The binder covered a surface made of helices and loops on a LAGLIDADG homing endonuclease domain-containing protein from the CS clade. An extended stretch near the target's N-terminus lay there beside helices bearing aromatic, aliphatic and charged side chains. All structures and binding effects described here were predicted by computation, and none was measured at the bench.

Target sequence: MKNNNMQNKGMKIIDKDELIYLAGFIDGDGSLIAQMVRRHDYKFKYQIRCTVQITQLKKRRHFLEKIQESIGYGIIRDRGTVSDYVLVEPKCVYWLLKQLSPFLRLKKKQADLIIRIIEQLTSSKNSAVLFVQLCRLTDQVALLNDSKSRTITAEVVETTLRELGLI

Starting binder, 83 residues: SDEELQERILQLLDAGIIFLDNDEDKEALAEFKAYIEELIASGGDSADELAKIAQRFLNRLLFGDDDDDDEFDDFRRRFRRRQ

Here is the predicted structure of the unmutated complex.
């Protein structure tokens, strides 16, 4: 069934005033994340995952619900005393970031890197060299976020692919 | 402004082809973009109306929603005949 939940309710072309508000909100309370996730069944053993996440206290969940409605896709998950709006589908993340990037200030570089990564994801499916290059872009996003807990880096991925004889 | 929204619509149409896997869908998107460009040039539709039309078309192509296959097919027939 095609609209069996909030998925694919329709990504929106968002009004400029709403884009400016969302950009400010994301600059303040959002995270633009690019990471590698282990996928043992994948040819390259890793999946690049790009995430737009916005966290609010659970009592302020209604702000996340308005954001979800304005974007047209994404989910809200409760996590202890907070709620998270989460968008991970590459097409949705790309759609949103292409509209937001001109209005982002603090996270514009992260957004532009993620846009570049997603533009090349399909091409990377059959190119280990390109896949590692995209992983290096995810390292740059993590550096811009001052991420200190990152364990799967492009170097880890490259080592795995060399051991498999894929590069 | 209407001009800014029109530009954003066209940018999203251009970006949409990144995710299409087959030549038929790429051709449909290119034909649809030309149609939107004609509507912009005519001045008969507001940018908000064009955004709604583009939003539906892009969601159909990018996410595979088939709720209204007849509407999509009707567009392709009409547009191809004009060209």
């Amino acid at each position: 069934m095609k609209n069996n939940n909030m998925q694919n309710k329709g990504m929106k072309i968002i009004d400029k005033d709403e884009l400016i508000y969302l950009a400010g909100f994301i600059d303040g309370d959002g995270s633009l994340i690019a990471q590698m996730v282990r996928r043992h069944d994948y040819k390259f053993k890793y999946q690049i995952r790009c995430t737009v996440q916005i966290t609010q206290l659970k009592k302020r969940r209604h702000f996340l619900e308005k954001i979800q409605e304005s974007i047209g896709y994404g989910i809200i998950r409760d996590r202890g005393t907070v709620s998270d709006y989460v968008l991970v589908e590459p097409k949705c993340v790309y759609w949103l970031l292409k509209q937001l990037s001109p209005f982002l200030r603090l996270k514009k570089k992260q957004a532009d890197l993620i846009i570049r990564i997603i533009e090349q994801l399909t091409s990377s499916k059959n190119s280990a060299v390109l896949f590692v290059q995209l992983c290096r872009l995810t390292d740059q996003v993590a550096l811009l976020n001052d991420s200190k807990s990152r364990t799967i880096t492009a170097e880890v991925v490259e080592t795995t692919l060399r051991e498999l004889g894929l590069i | 402004s209407d001009e800014e929204l029109q530009e954003r619509i066209l940018q999203l149409l251009d970006a949409g082809i990144i995710f299409l896997d087959n030549d038929e869908d790429k051709e449909a998107l290119a034909e649809f973009k030309a149609y939107i460009e004609e509507l912009i040039a005519s001045g008969g539709d507001s940018a908000d109306e064009l955004a709604k039309i583009a939003q539906r078309f892009l969601n159909r192509l990018l996410f595979g929603d088939d709720d209204d296959d007849d509407e999509f097919d009707d567009f392709r027939r009409r547009f191809r005949r004009r060209q």

The binder met the target with its first and third helices. In helix 1, Glu4 formed a salt bridge with target Lys16, while Arg8, Leu12, Ala15, Ile18 and Phe19 followed a path from target Leu19 and Ile13 across Tyr94 to Ile118 and Glu119. Helix 3 ran along the target loop from Gly10 to Ile13 and across Lys91, Cys92 and Trp95. Every replacement below was made in the binder, on the running best at the time.

The first step combined Asp65→Ile, in the loop after helix 3, with Asp73→Glu in helix 4. Neither aspartate had a lasting contact with the target. Computed binding went up, and the pair entered the running best. Ile65 now rested against target Lys9, while Glu73 stayed clear of the interface. A hydrophobic side chain at the rim may have buried a little more surface, although the two replacements were not tested apart.

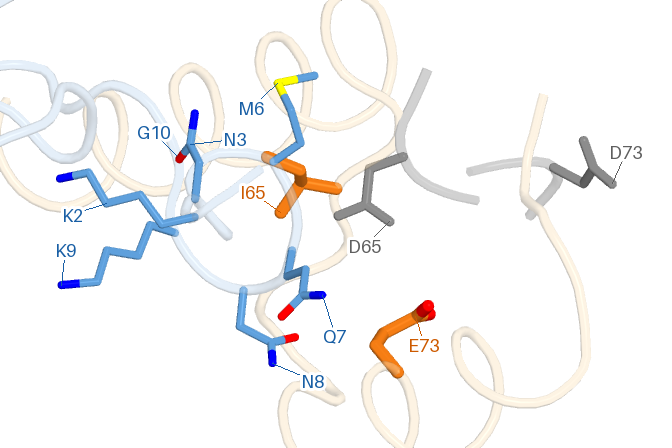
Asp65→Ile and Asp73→Glu with target residues including Asn8, Lys9 and Gly10; in the close-ups, old side chains are gray, new ones orange and target residues blue. Only one of the repeated predictions is pictured each time, with dashes for its possible hydrogen bonds; the text follows the consensus of the predictions, so the two can differ.

Ala51→Val and Asn59→Ser followed, both in helix 3. Ala51 had sat against target Ile13, and Asn59 had touched Gly10 and hydrogen-bonded to the Met11 backbone. The variant came out far behind in the prediction and was dropped. It had no reliable placement on the target. Serine may have been too short to reach the backbone, or branched valine too bulky beside Ile13.

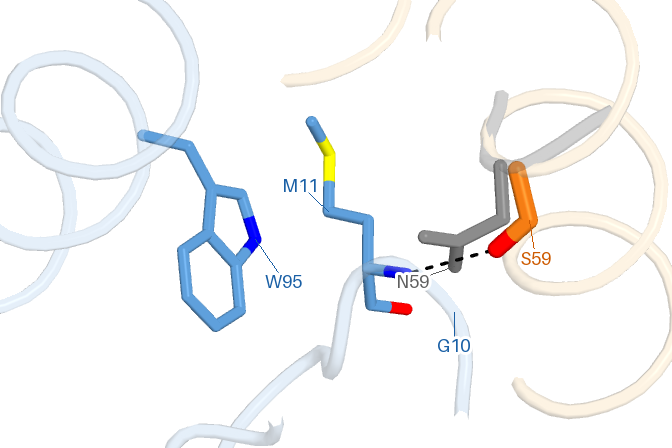
Asn59→Ser with target Gly10, Met11 and Trp95.

Next came Leu12→Met in helix 1 and Ala54→Tyr in helix 3. Leu12 had nestled among target Ile13, Trp95 and Gln99, whereas Ala54 only grazed Ile13. Computed binding fell sharply, and neither was kept. The model could not settle on a bound arrangement. Methionine may have fitted the hollow less well than leucine, and a tyrosine ring could have crowded the same region.

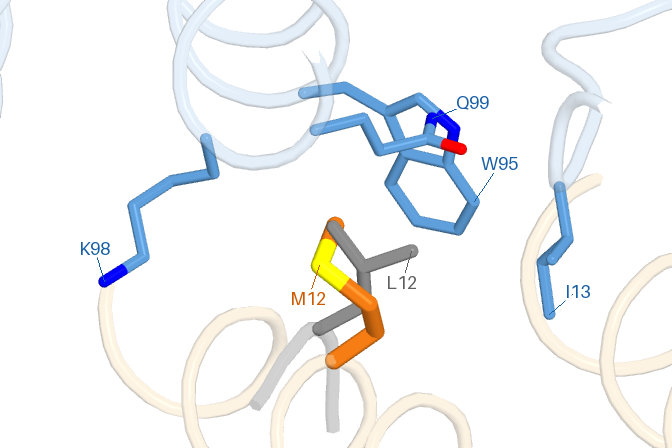
Leu12→Met with target Ile13, Trp95, Lys98 and Gln99.

Phe19→Gln replaced an aromatic ring in helix 1 that had lain against target Pro90, Lys91 and Ile118. By the score, the result was far inferior, and phenylalanine stayed. The binder adopted a different pose, with Gln19 against target Tyr73, Gly74 and Ile75 and hydrogen-bonded to the Gly74 backbone. This suggested that the ring had anchored the original pose through nonpolar packing that an amide could not supply.

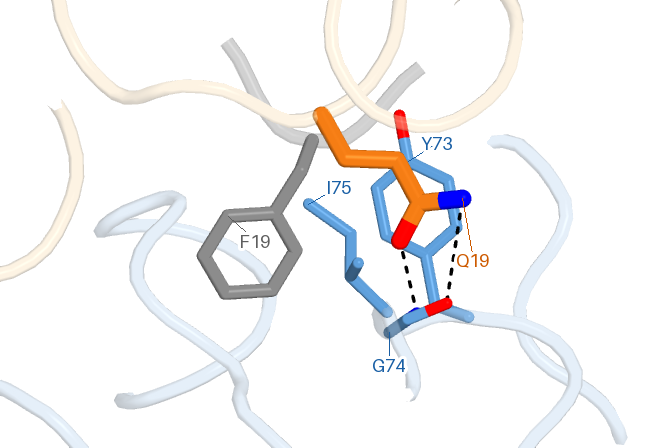
Phe19→Gln with target Tyr73, Gly74 and Ile75, the old binder overlaid on the new pose.

Arg8→Tyr also fell in helix 1. In the running best, the arginine hydrogen-bonded to the target's Ile14 backbone and to Gln99, and leaned on Leu19 and Gln99. Computed binding went down steeply, so the replacement was discarded. Tyr8 lay against target Ile13, Lys98 and Gln99 and bonded to the Trp95 backbone instead. The rigid ring apparently could not reproduce the hydrogen bonds of a long, flexible, positively charged side chain.

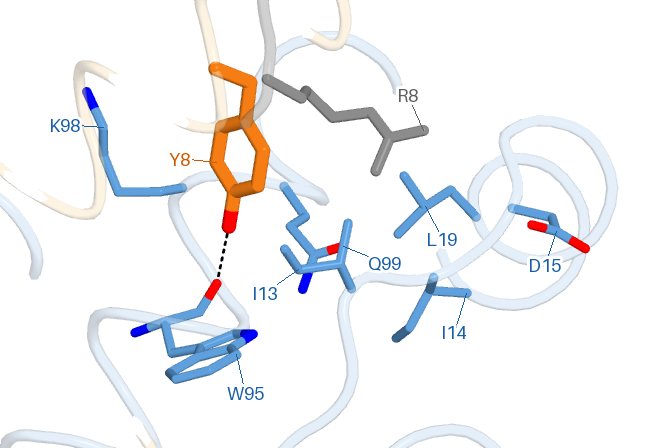
Arg8→Tyr with target residues including Ile13, Ile14, Trp95, Lys98 and Gln99.

Arg8→Lys put a different side chain at the same position, between target Ile14, Leu19 and Gln99. The prediction was essentially level, and arginine remained. Lys8 preserved the hydrogen bonds to the Ile14 backbone and Gln99, although it lost arginine's packing, and binder Leu12 and Phe63 slipped off target Trp95. Together with the tyrosine result, this implied that the polar links mattered more here than the packing on Leu19.

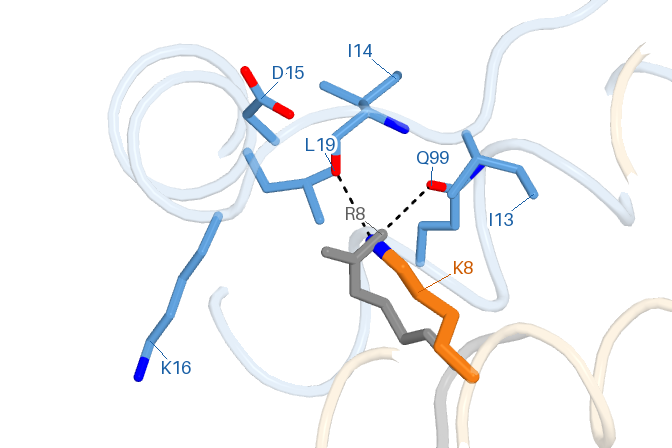
Arg8→Lys with target residues including Ile14, Leu19 and Gln99.

Leu58→Met altered a helix 3 residue that rested on target Trp95. Computed binding hardly moved, and the running best kept leucine. Met58 covered the same tryptophan, while binder Arg8 lost touch with target Leu19 and binder Phe63 with Trp95. The broad indole ring seemed to accept either medium-sized hydrophobic side chain.

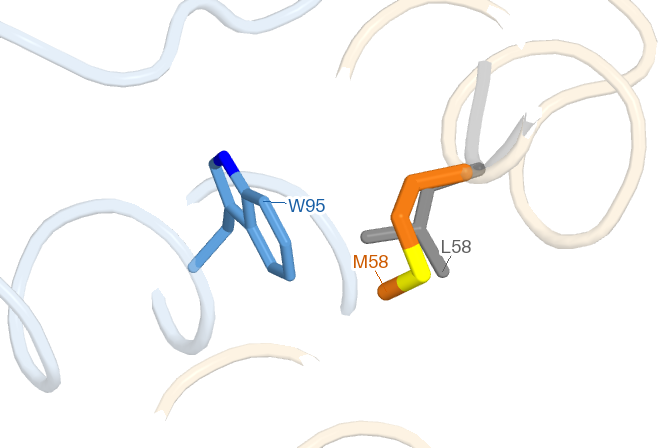
Leu58→Met with target Trp95.

Asp66→Lys reversed a charge in the loop after helix 3, where the aspartate had no persistent partner on the target. This design came out ahead in the prediction and became the running best. Lys66 found no partner either, though binder Ile18 gained a contact with target Tyr94 some distance away. Easing repulsion within the aspartate-rich loop might have helped, but no direct contact accounted for the gain.

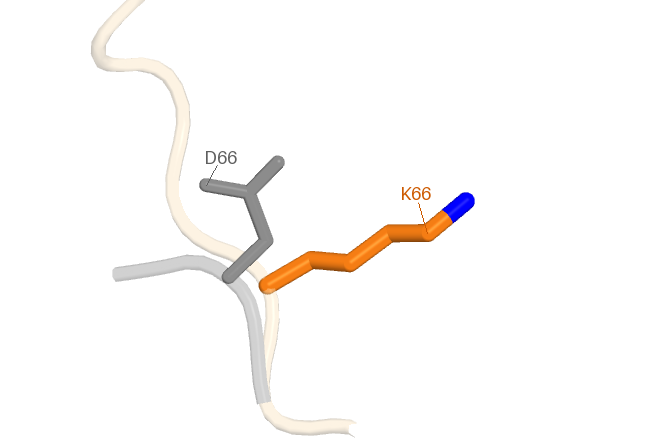
Asp66→Lys, with no target residue near enough to be drawn.

The next step paired Leu12→Val with Phe63→Thr. Leu12 filled the space among target Ile13, Trp95 and Gln99, and Phe63, at the end of helix 3, lay on Met11, Lys91 and Cys92. The variant was much inferior by the score and was set aside. No dependable complex emerged. Both new side chains were smaller and β-branched, so they probably left gaps and suited the helices less well; their separate costs remained unknown.

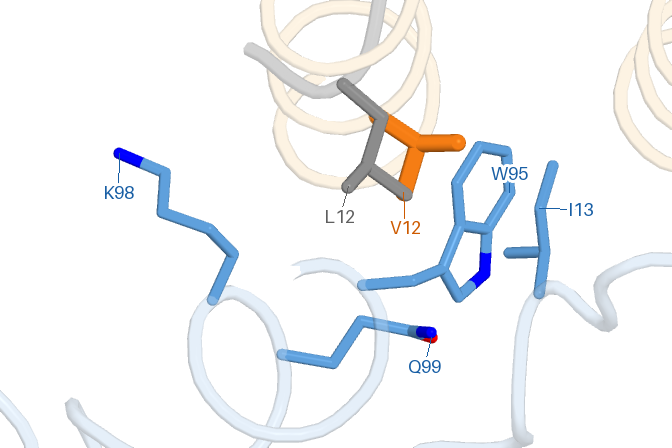
Leu12→Val with target Ile13, Trp95, Lys98 and Gln99.

Leu12→Lys was then tried with Leu62→Glu. Both leucines touched target Trp95, and the backbone of Leu62 also hydrogen-bonded to Lys91. Computed binding dropped heavily, and both leucines were retained. The binder's position on the target became uncertain. Charged groups would be costly to bury around the tryptophan. Every variant lacking Leu12 had now fared badly, which was consistent with a close fit for leucine, but each had carried a second replacement.

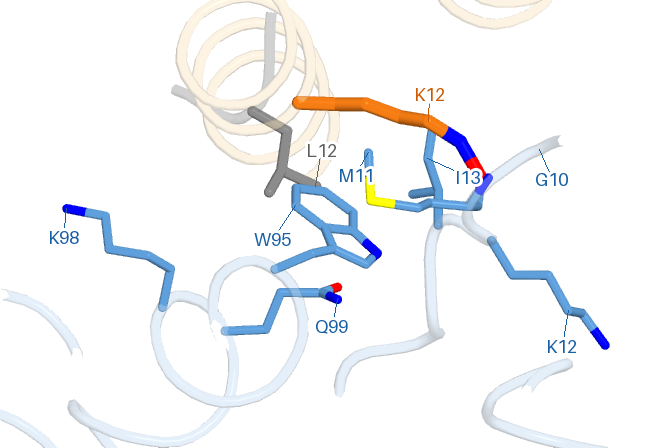
Leu12→Lys with target residues including Ile13, Trp95, Lys98 and Gln99.

Glu3→Pro, at the start of helix 1, came with Arg78→Thr in helix 4. Neither original residue held on to the target. The design was superior by the score, and both replacements were carried forward. Pro3 and Thr78 also stayed off the interface, so contacts did not explain the result. Proline is often comfortable in the first turn of a helix, and an effect on the binder's own structure was one possibility.

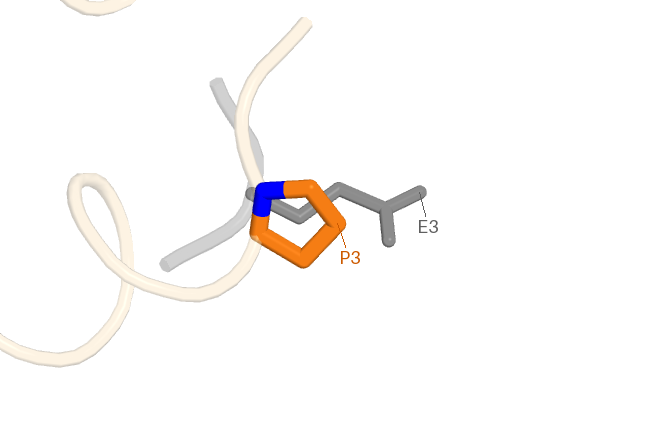
Glu3→Pro, with no target residue within drawing range.

Glu31→Asp and Phe32→Tyr changed neighbors in helix 2, neither of which engaged the target. Computed binding went down, and the pair was not adopted. The new residues made no lasting target contacts, leaving the cause unclear. Aspartate favors helices less than glutamate does, and tyrosine's hydroxyl might have disturbed packing within the binder.

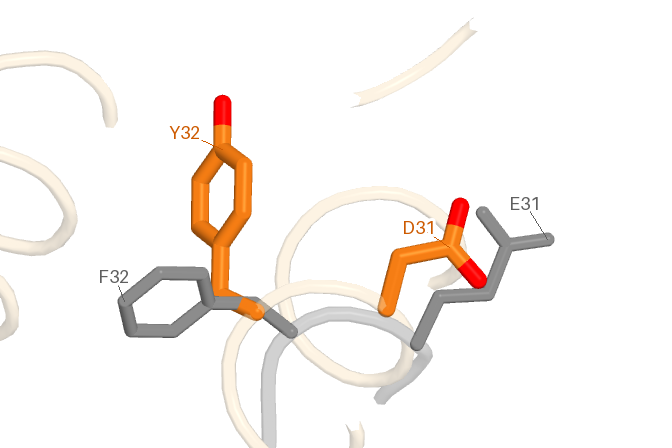
Glu31→Asp and Phe32→Tyr, with no target residue close enough to appear.

Gln6→Glu in helix 1 was combined with Asp21→Glu in the following loop. Both original side chains had been free of the target. The variant finished about even in the prediction, leaving the running best as it stood. Glu6 made no stable contact, and Glu21 just brushed target Lys125. Such a glancing encounter between opposite charges, probably exposed to water, would be expected to add little.

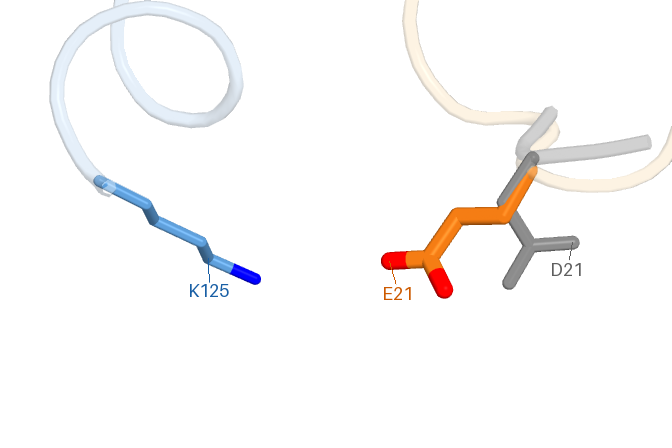
Asp21→Glu with target Lys125.

Ile9→Phe and Ala51→Glu involved residues on either side of the binder's contact with target Ile13: Ile9 skimmed it from helix 1, and Ala51 pressed on it from helix 3. The pair came out a long way behind in the prediction and was rejected. No trustworthy pose was found. The larger side chains may have crowded Ile13, and glutamate would have brought negative charge near target Asp15. As with Ala51→Val, the accompanying replacement prevented assigning the loss to position 51 alone.

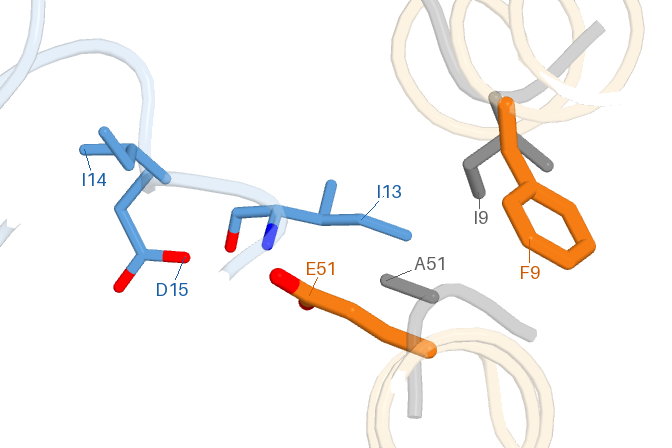
Ala51→Glu and Ile9→Phe with target Ile13, Ile14 and Asp15.

Gln55→His changed a helix 3 residue that lay along target Met11, Lys12 and Ile13 and hydrogen-bonded to the Ile13 backbone. Computed binding declined greatly, and glutamine stayed. His55 bonded instead to the backbone of Lys9 and Met11 and touched Gly10 and Lys12. New hydrogen bonds did not compensate for the old one, which suggested that glutamine's reach and amide geometry held the target loop in a favorable register.

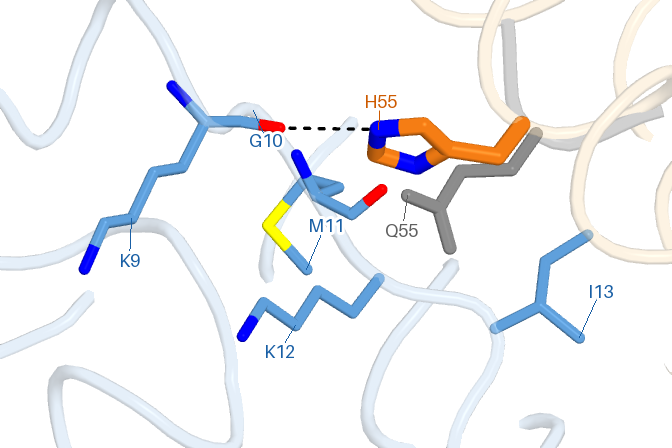
Gln55→His with the target loop from Lys9 to Ile13.

Ile40→Met exchanged a helix 2 residue that had no regular contact with the target. The score was practically unchanged, and isoleucine was kept. Met40 was likewise outside the interface, where one hydrophobic side chain apparently served as well as the other.

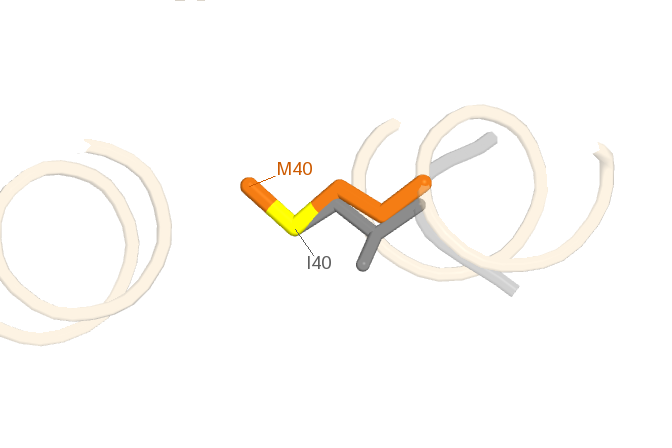
Ile40→Met, with no target residue near enough to be shown.

Gln55→Trp was tested together with Ile65→Trp. Gln55 provided the link to the target's Ile13 backbone, and Ile65 by this point rested on target Tyr73. The variant proved far inferior by the score and was not taken up. The prediction gave no convincing bound structure. Like histidine, tryptophan probably could not mimic the glutamine amide, and its bulk may have obstructed the loop, though Trp65 could also have contributed.

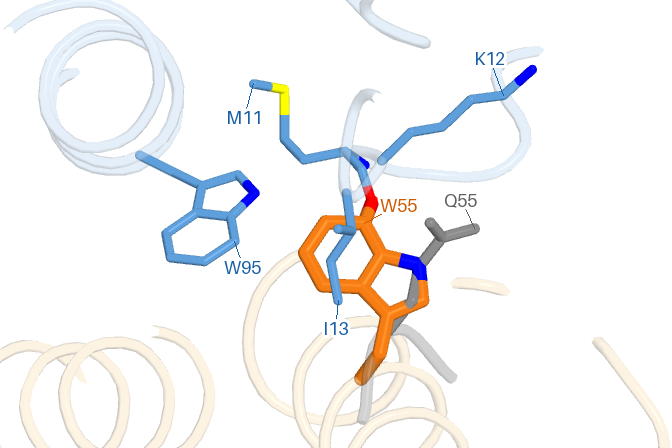
Gln55→Trp with target Met11, Lys12, Ile13 and Trp95.

The best design overall carried Glu3→Pro, Asp65→Ile, Asp66→Lys, Asp73→Glu and Arg78→Thr. It came out far ahead of the start in the prediction, with a confidently modelled interface. Among its new residues, only Ile65 touched the target steadily.

Final binder: SDPELQERILQLLDAGIIFLDNDEDKEALAEFKAYIEELIASGGDSADELAKIAQRFLNRLLFGIKDDDDEFEDFRRTFRRRQ

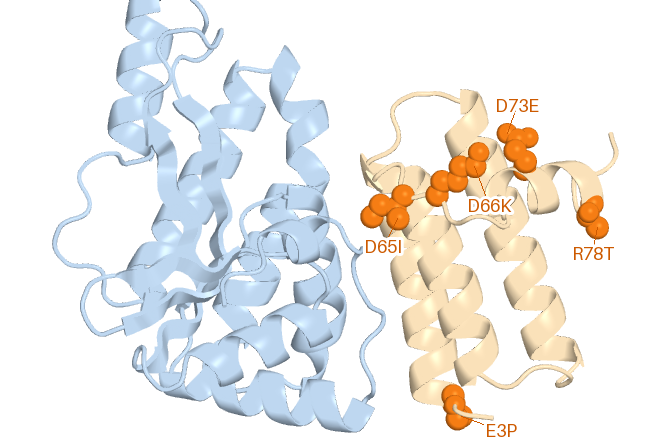
The whole final complex, with the target pale blue, the binder pale orange and the side chains that differ from the start as orange spheres.

For this target, the predictions favored hydrophobic packing flanked by well-placed hydrogen bonds. The clearest preferences, each seen through single replacements, were binder Phe19 against target Lys91, Tyr94 and Ile118; Gln55 reaching the Ile13 backbone; and arginine or lysine at position 8, bonding to the Ile14 backbone and Gln99. Around target Trp95, they favored nonpolar side chains: leucine or methionine at binder position 58 and, on the evidence of paired replacements, Leu12, Leu62 and Phe63. Paired replacements also pointed toward a small Ala51 beside target Ile13 and toward Asn59 at the Met11 backbone. Binder Ala15 and Ile18 covered target Tyr94 but were never varied.

The predictions disfavored glutamine in place of Phe19, rings at positions 8 and 55, and combinations that put bulk near target Ile13 or charge and smaller side chains around Trp95. Computed binding rose when these central residues were left intact and the periphery was adjusted, including replacement of the loop aspartates at binder positions 65 and 66 with isoleucine and lysine.